Side-chain replacements in a minibinder against a RelE/StbE family toxin

The starting design was a 94-residue helical minibinder set against a type II toxin-antitoxin mRNA interferase toxin of the RelE/StbE family, from Candidatus Woykebacteria.

Target sequence: MKIKRTPKFKRSYKERIAIKPSLVKELEDSLQLFIESPSNPLLKDHPLVEEKFGLRSFSVNQEIRIVYQKTKNGLTLYDIGTHKQVY

Starting binder sequence: SKARKIMEELFDILYEKIKEKDPKTGEKLLELKNRFMNIADEKEFRGQAEKLVRYLRRKLRKKLDPKEVDKLAKEYEKRVKKEVKKEEKEEAQQ

All structures and binding effects here are model predictions, not experimental findings.

The binder met a target loop with its second and third helices. Its Leu32, Gln48, Lys51, Leu52 and Tyr55 gathered around target Phe53, while its Ile39, in the connecting loop, lay against target Gly54. Binder Arg35 and Tyr55 hydrogen-bonded to the target loop's backbone, and binder Glu44 and Arg58 formed salt bridges with target Arg56 and Glu50, respectively. Each mutant was made from, and compared with, the best design so far, called the incumbent. All replacements were in the binder.

Predicted binding of the target after Gln48Trp deteriorated. The glutamine, on the third helix, had rested against target Phe53, but with tryptophan the model could not place the binder reliably. The large indole may not have fitted there.

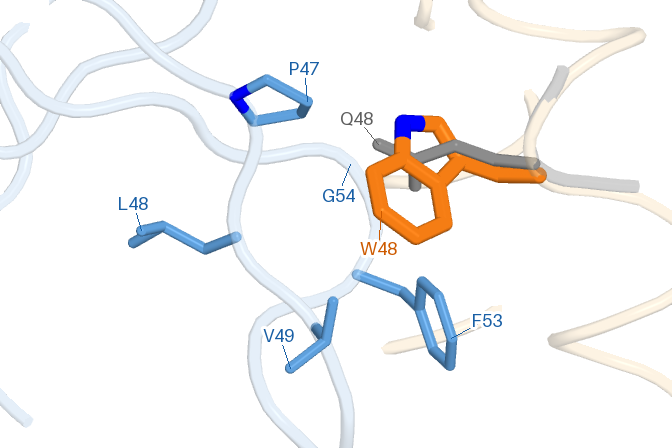
Gln48Trp near target Pro47, Leu48 and Phe53, with the old side chain gray, the new one orange and target residues blue. Throughout, dashed lines are the polar contacts of just the one model drawn; the text goes by what most predictions agree on, which may be fewer bonds.

The Gln48His + Arg58Glu mutant, modelled with the target, was seemingly a weaker binder, and its placement was uncertain. Histidine altered a neighbor of target Phe53, while glutamate put a like charge where arginine had paired with target Glu50. Either could have been responsible.

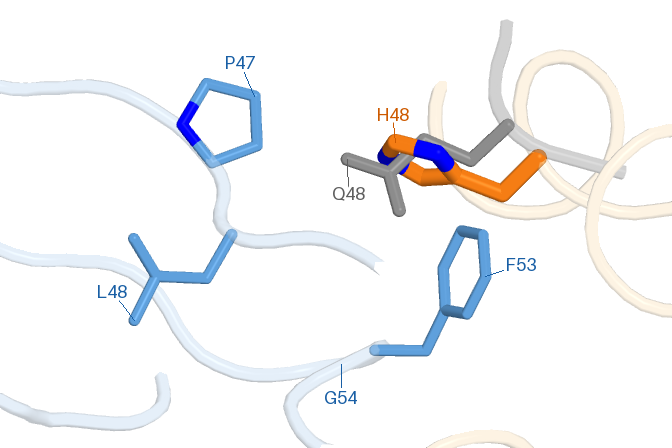
Gln48His beside target Pro47, Leu48 and Phe53.

The Arg35Phe mutant was predicted to gain affinity. On the second helix, arginine had hydrogen-bonded to the backbone of target Glu51 and Phe53. Phenylalanine gave that up, but kept the contact with target Leu55 and the main-chain hydrogen bond to target Gln69, and reached target Tyr78. Binder Phe36 also came against target Phe53. Nonpolar contact apparently suited this patch better than a charged group did, and the mutant became the incumbent.

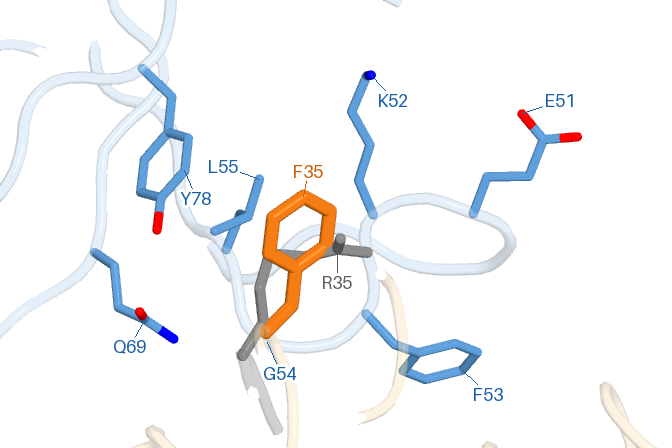
Arg35Phe among target Leu55, Gln69 and Tyr78.

In the model, Glu44Gln appeared to leave the binder better at binding the target. Early in the third helix, the salt bridge to target Arg56 became a hydrogen bond, and the glutamine also touched target Pro47. Binder Leu32 reached target Glu51, while binder Gln48 and Tyr55 gained hydrogen bonds to the backbone of target Leu48 and Glu51, respectively. A neutral amide, cheaper to shield from water than a carboxylate, may have allowed closer seating. This replacement was carried forward alongside Phe35.

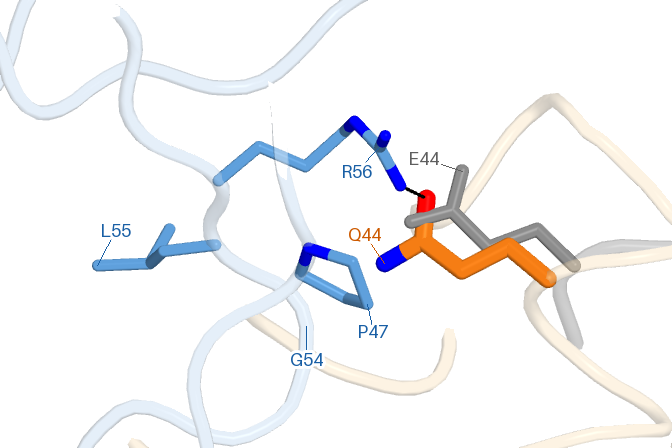
Glu44Gln beside target Pro47 and Arg56.

The Tyr55Asn mutant was predicted to bind far less tightly than the incumbent. The tyrosine, on the third helix, had covered target Glu50, Glu51 and Phe53 and hydrogen-bonded to the Glu51 backbone. Asparagine, which gave no dependable arrangement, probably lacked both the reach and the broad ring surface.

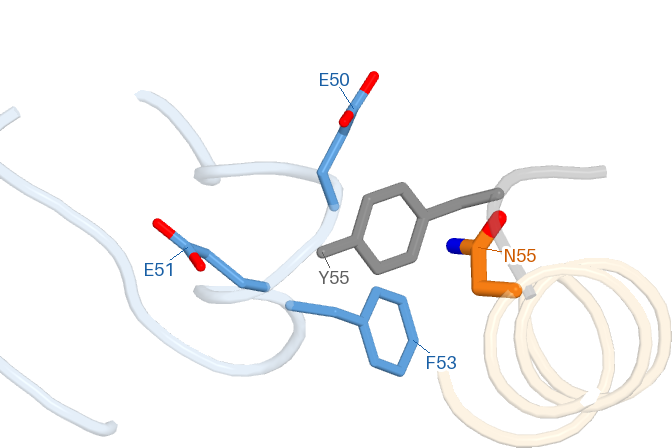
Tyr55Asn near target Glu50, Glu51 and Phe53.

Modelled binding after Leu32Glu deteriorated sharply. The leucine, on the second helix, had lain against target Glu51 and Phe53, and without it no convincing complex emerged. Losing nonpolar cover for the ring was a likely cost, perhaps compounded by repulsion from the target glutamate.

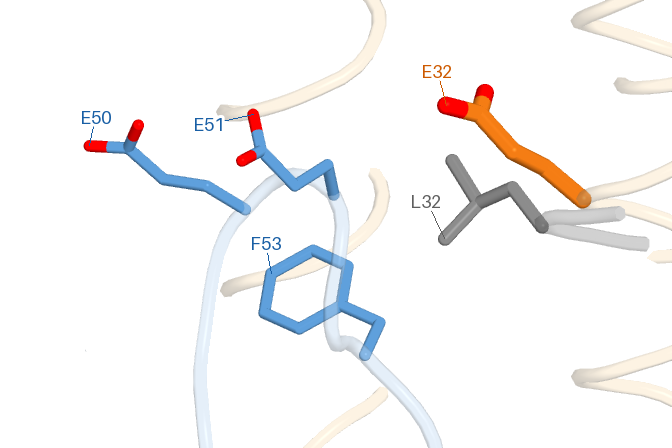
Leu32Glu near target Glu50, Glu51 and Phe53.

The Ile39Tyr mutant was seemingly a much weaker binder in the model, which found no settled position for it. Isoleucine had sat against target Gly54. Glycine lets a partner approach the backbone closely, so a long aromatic side chain may have crowded this spot.

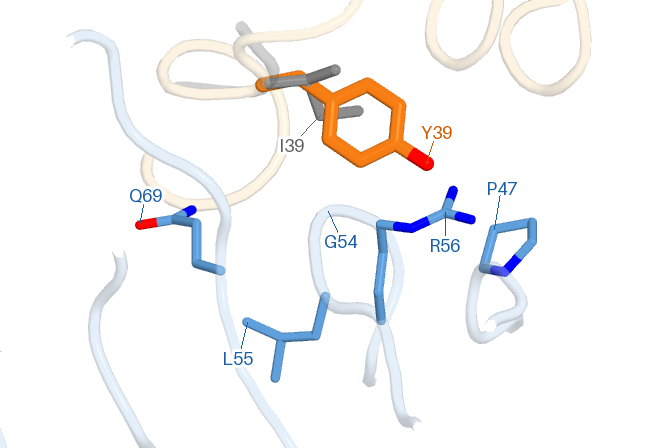
Ile39Tyr near target Gly54, Leu55 and Arg56.

The Gln44Glu + Leu52Glu mutant lost much of its predicted affinity and could not be docked with confidence. One replacement undid the amide facing target Arg56, and the other put a charge where a third-helix leucine had met target Phe53. Glu44 had been tolerated earlier, which cast suspicion on Glu52, although it was not tested alone.

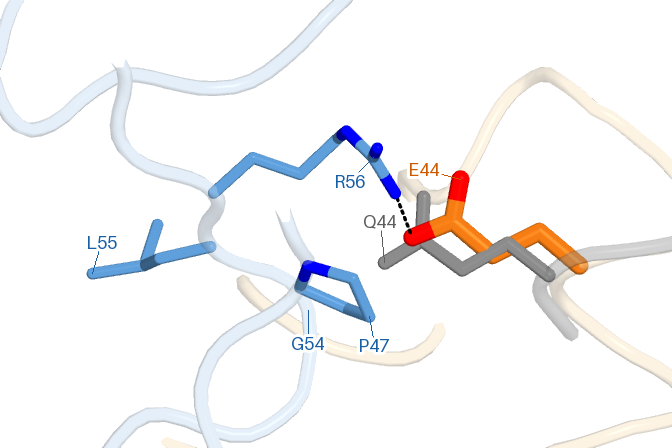
Gln44Glu beside target Pro47 and Arg56.

In the model, Leu52Ile appeared to leave the binder far worse at binding. Isoleucine still touched target Phe53, but binder Phe36 lost that ring, and binder Tyr55 lost its hydrogen bond to the target Glu51 backbone. Merely moving a branch point seemed to unsettle the neighbors, suggesting that shape mattered as well as hydrophobicity.

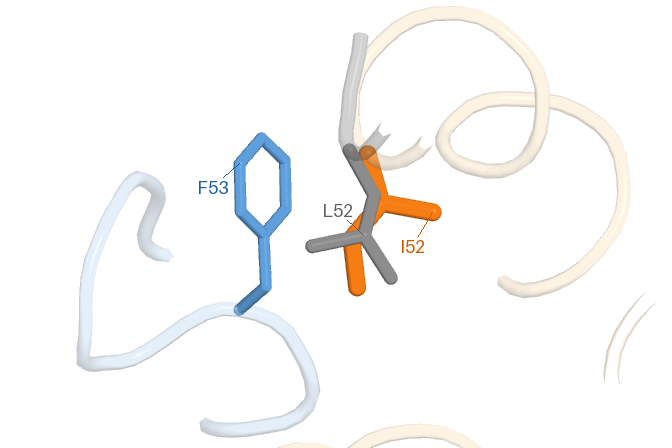
Leu52Ile beside target Phe53.

The Tyr55Lys mutant was expected to bind much less tightly than the incumbent, and its binding mode was unresolved. A positive charge might seem suited to target Glu50 and Glu51, but a flexible lysine, like asparagine before it, presumably could not stand in for the tyrosine's ring and hydroxyl.

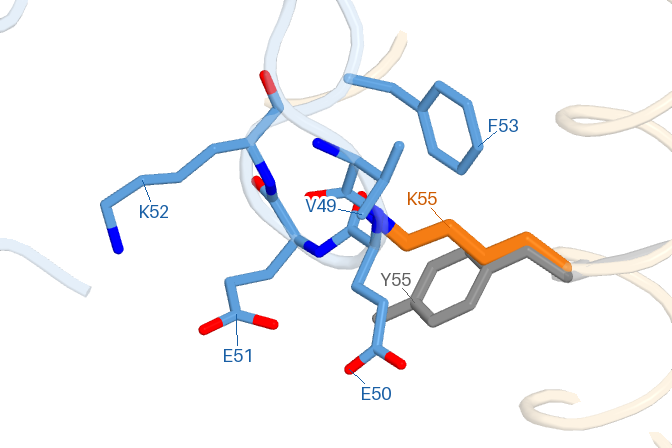
Tyr55Lys, laid onto the earlier design's pose, near target Glu50, Glu51 and Phe53.

Computed binding after Phe36Ser deteriorated greatly. The phenylalanine, on the second helix, had pressed against target Phe53, whereas serine only grazed Phe53 and Gly54. Binder Ala40 lost its contact with target Thr71, binder Gln44 left target Pro47, and the hydrogen bond from binder Tyr55 disappeared. Removing the ring probably left a gap that loosened the wider interface.

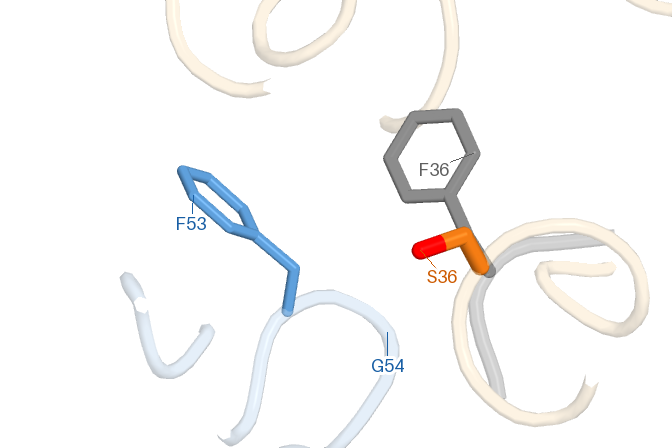
Phe36Ser beside target Phe53 and Gly54.

The Leu52Tyr mutant, modelled with the target, was seemingly a far weaker binder. The leucine's contact with target Phe53 gave way to an uncertain placement. Tyrosine was probably too bulky for a site where even isoleucine had fitted poorly.

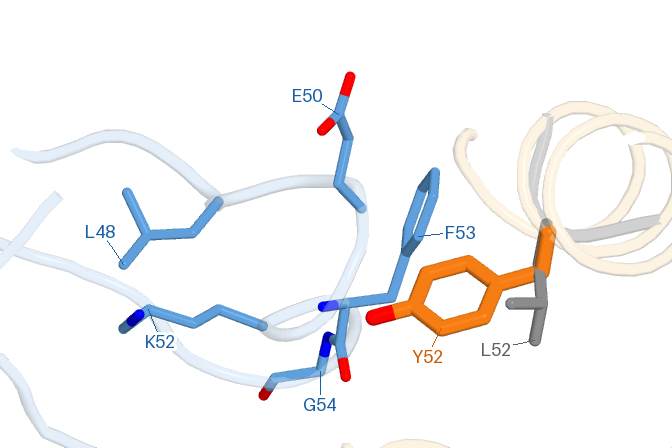
Leu52Tyr, laid onto the earlier design's pose, near target Leu48 and Phe53.

The Gln48Tyr mutant was predicted to lose a great deal of affinity, with no trustworthy complex. In the incumbent, glutamine both touched target Phe53 and hydrogen-bonded to the backbone of target Leu48. Like tryptophan, a rigid ring seemed a poor substitute for the slender amide.

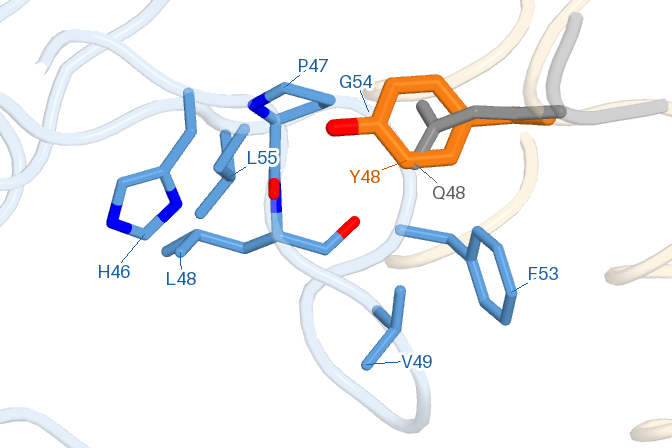
Gln48Tyr, laid onto the earlier design's pose, near target Pro47, Leu48 and Phe53.

In the model, Phe36Ile appeared to leave the binder worse at binding. Isoleucine kept the contact with target Phe53, although binder Leu32 slipped away from target Glu51. The penalty was milder than with serine, suggesting that nonpolar bulk did part of the aromatic ring's job.

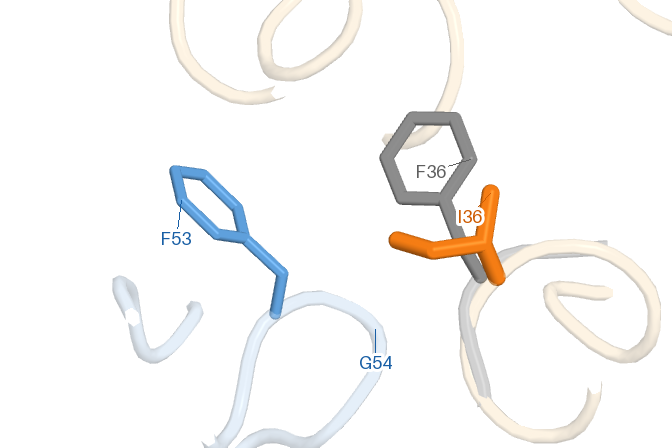
Phe36Ile beside target Phe53 and Gly54.

The Leu32Lys mutant was predicted to bind far less tightly than the incumbent. Leucine's contacts with target Glu51 and Phe53 were replaced by no reliable arrangement. Since either charge had now fared badly, the loss of a compact nonpolar side chain explained the results better than repulsion alone.

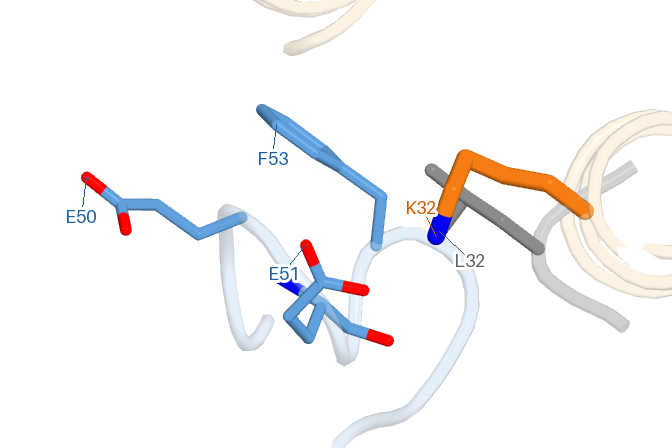
Leu32Lys near target Glu50, Glu51 and Phe53.

Predicted binding after Leu32Gln + Gln44Met deteriorated steeply, and the binder's position became doubtful. Glutamine brought polarity next to target Phe53, while methionine could not reproduce the amide's hydrogen bond to target Arg56. Their separate costs could not be told apart.

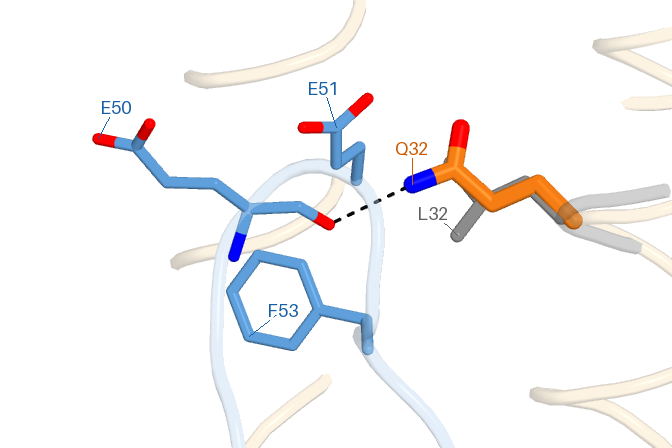
Leu32Gln near target Glu50, Glu51 and Phe53.

The Gln48Lys mutant was seemingly a much weaker binder when modelled, again without a well-defined complex. Lysine is slender, so ring bulk could not explain every loss at this position. More likely, glutamine's particular length and neutral amide suited the space between target Phe53 and the Leu48 backbone.

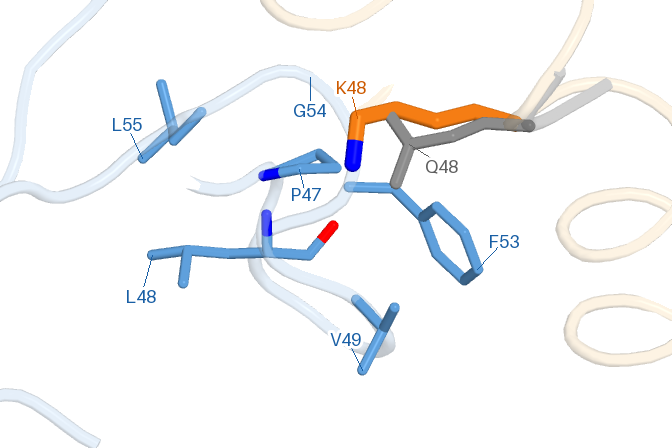
Gln48Lys, laid onto the earlier design's pose, near target Leu48, Val49 and Phe53.

The Leu32Arg + Lys51Arg mutant lost much of its computed affinity. Binder Arg32 still touched target Glu51 and Phe53 and added hydrogen bonds to their backbone, while binder Arg51 kept target Phe53 and reached Val49. Binder Lys59 formed a salt bridge with target Glu51, and binder Tyr55 bonded to that residue's side chain instead of its backbone. However, binder Phe36 and Ala40 parted from target Phe53 and Thr71, respectively. The new polar contacts apparently did not repay the lost packing, though neither replacement could be blamed alone.

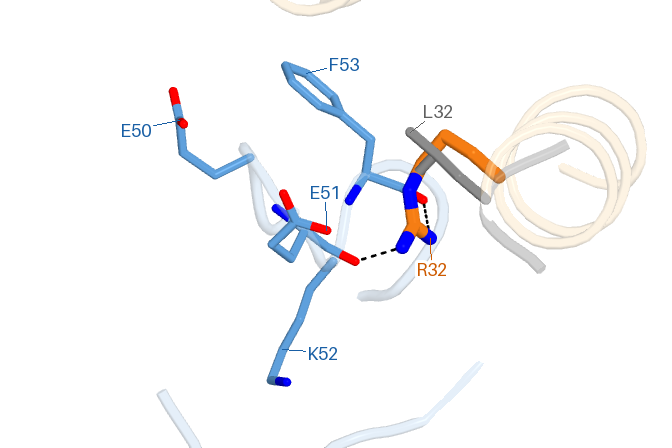
Leu32Arg beside target Glu51 and Phe53.

In the model, Phe35Val + Ala40Val appeared to leave the binder better at binding the target. Binder Val35 gave up target Tyr78 but touched Gly54, retaining Leu55 and the main-chain hydrogen bond to Gln69. In the binder's loop, Val40 added target Lys70 to alanine's contact with Thr71, while binder Leu32 lost target Glu51. The valines may have fitted more snugly together, but neither could be credited separately. Both were kept.

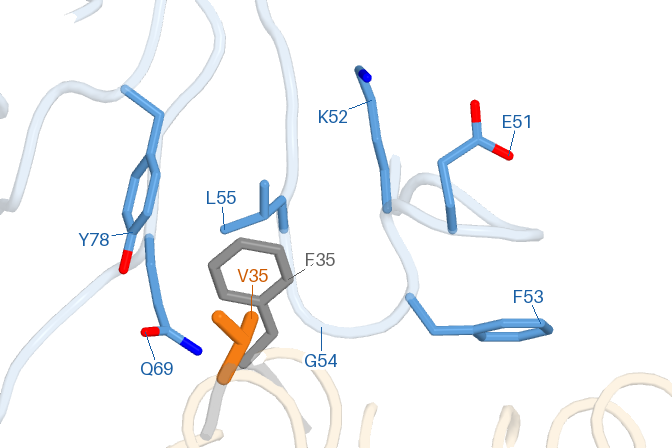
Phe35Val among target Gly54, Leu55, Gln69 and Tyr78.

The best design overall therefore carried Arg35Val + Ala40Val + Glu44Gln. It was predicted to bind far better than the start, with a confidently modelled interface.

Final binder sequence: SKARKIMEELFDILYEKIKEKDPKTGEKLLELKNVFMNIVDEKQFRGQAEKLVRYLRRKLRKKLDPKEVDKLAKEYEKRVKKEVKKEEKEEAQQ

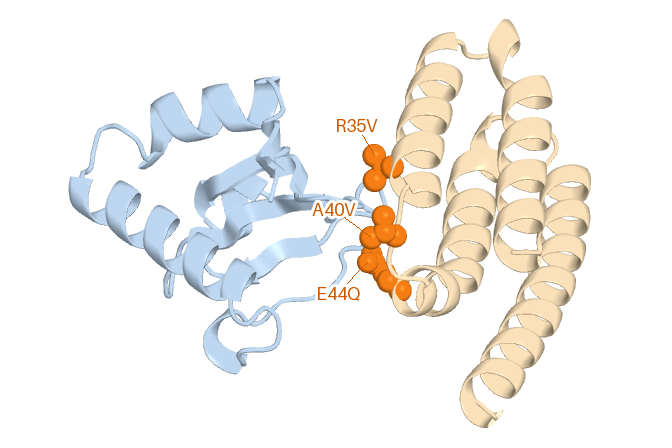
The final complex, with the target pale blue, the binder pale orange and side chains that differ from the start as orange spheres.

The predictions favored a closely fitted shell around target Phe53, built from leucines at binder positions 32 and 52, phenylalanine at 36 and tyrosine at 55, whose hydroxyl could reach the target Glu51 backbone. They favored glutamines at binder positions 44 and 48, hydrogen-bonding to target Arg56 and the Leu48 backbone. Along target Gly54, Leu55, Lys70 and Thr71, they favored modest nonpolar side chains, with isoleucine at binder position 39 and valines at 35 and 40. Binder Lys51 and Arg58 remained against target Phe53 and Glu50, but neither was varied alone. The predictions argued against new charges around target Phe53, large rings at binder positions 39, 48 and 52, removing the rings at 36 and 55, and trading close packing for extra polar contacts.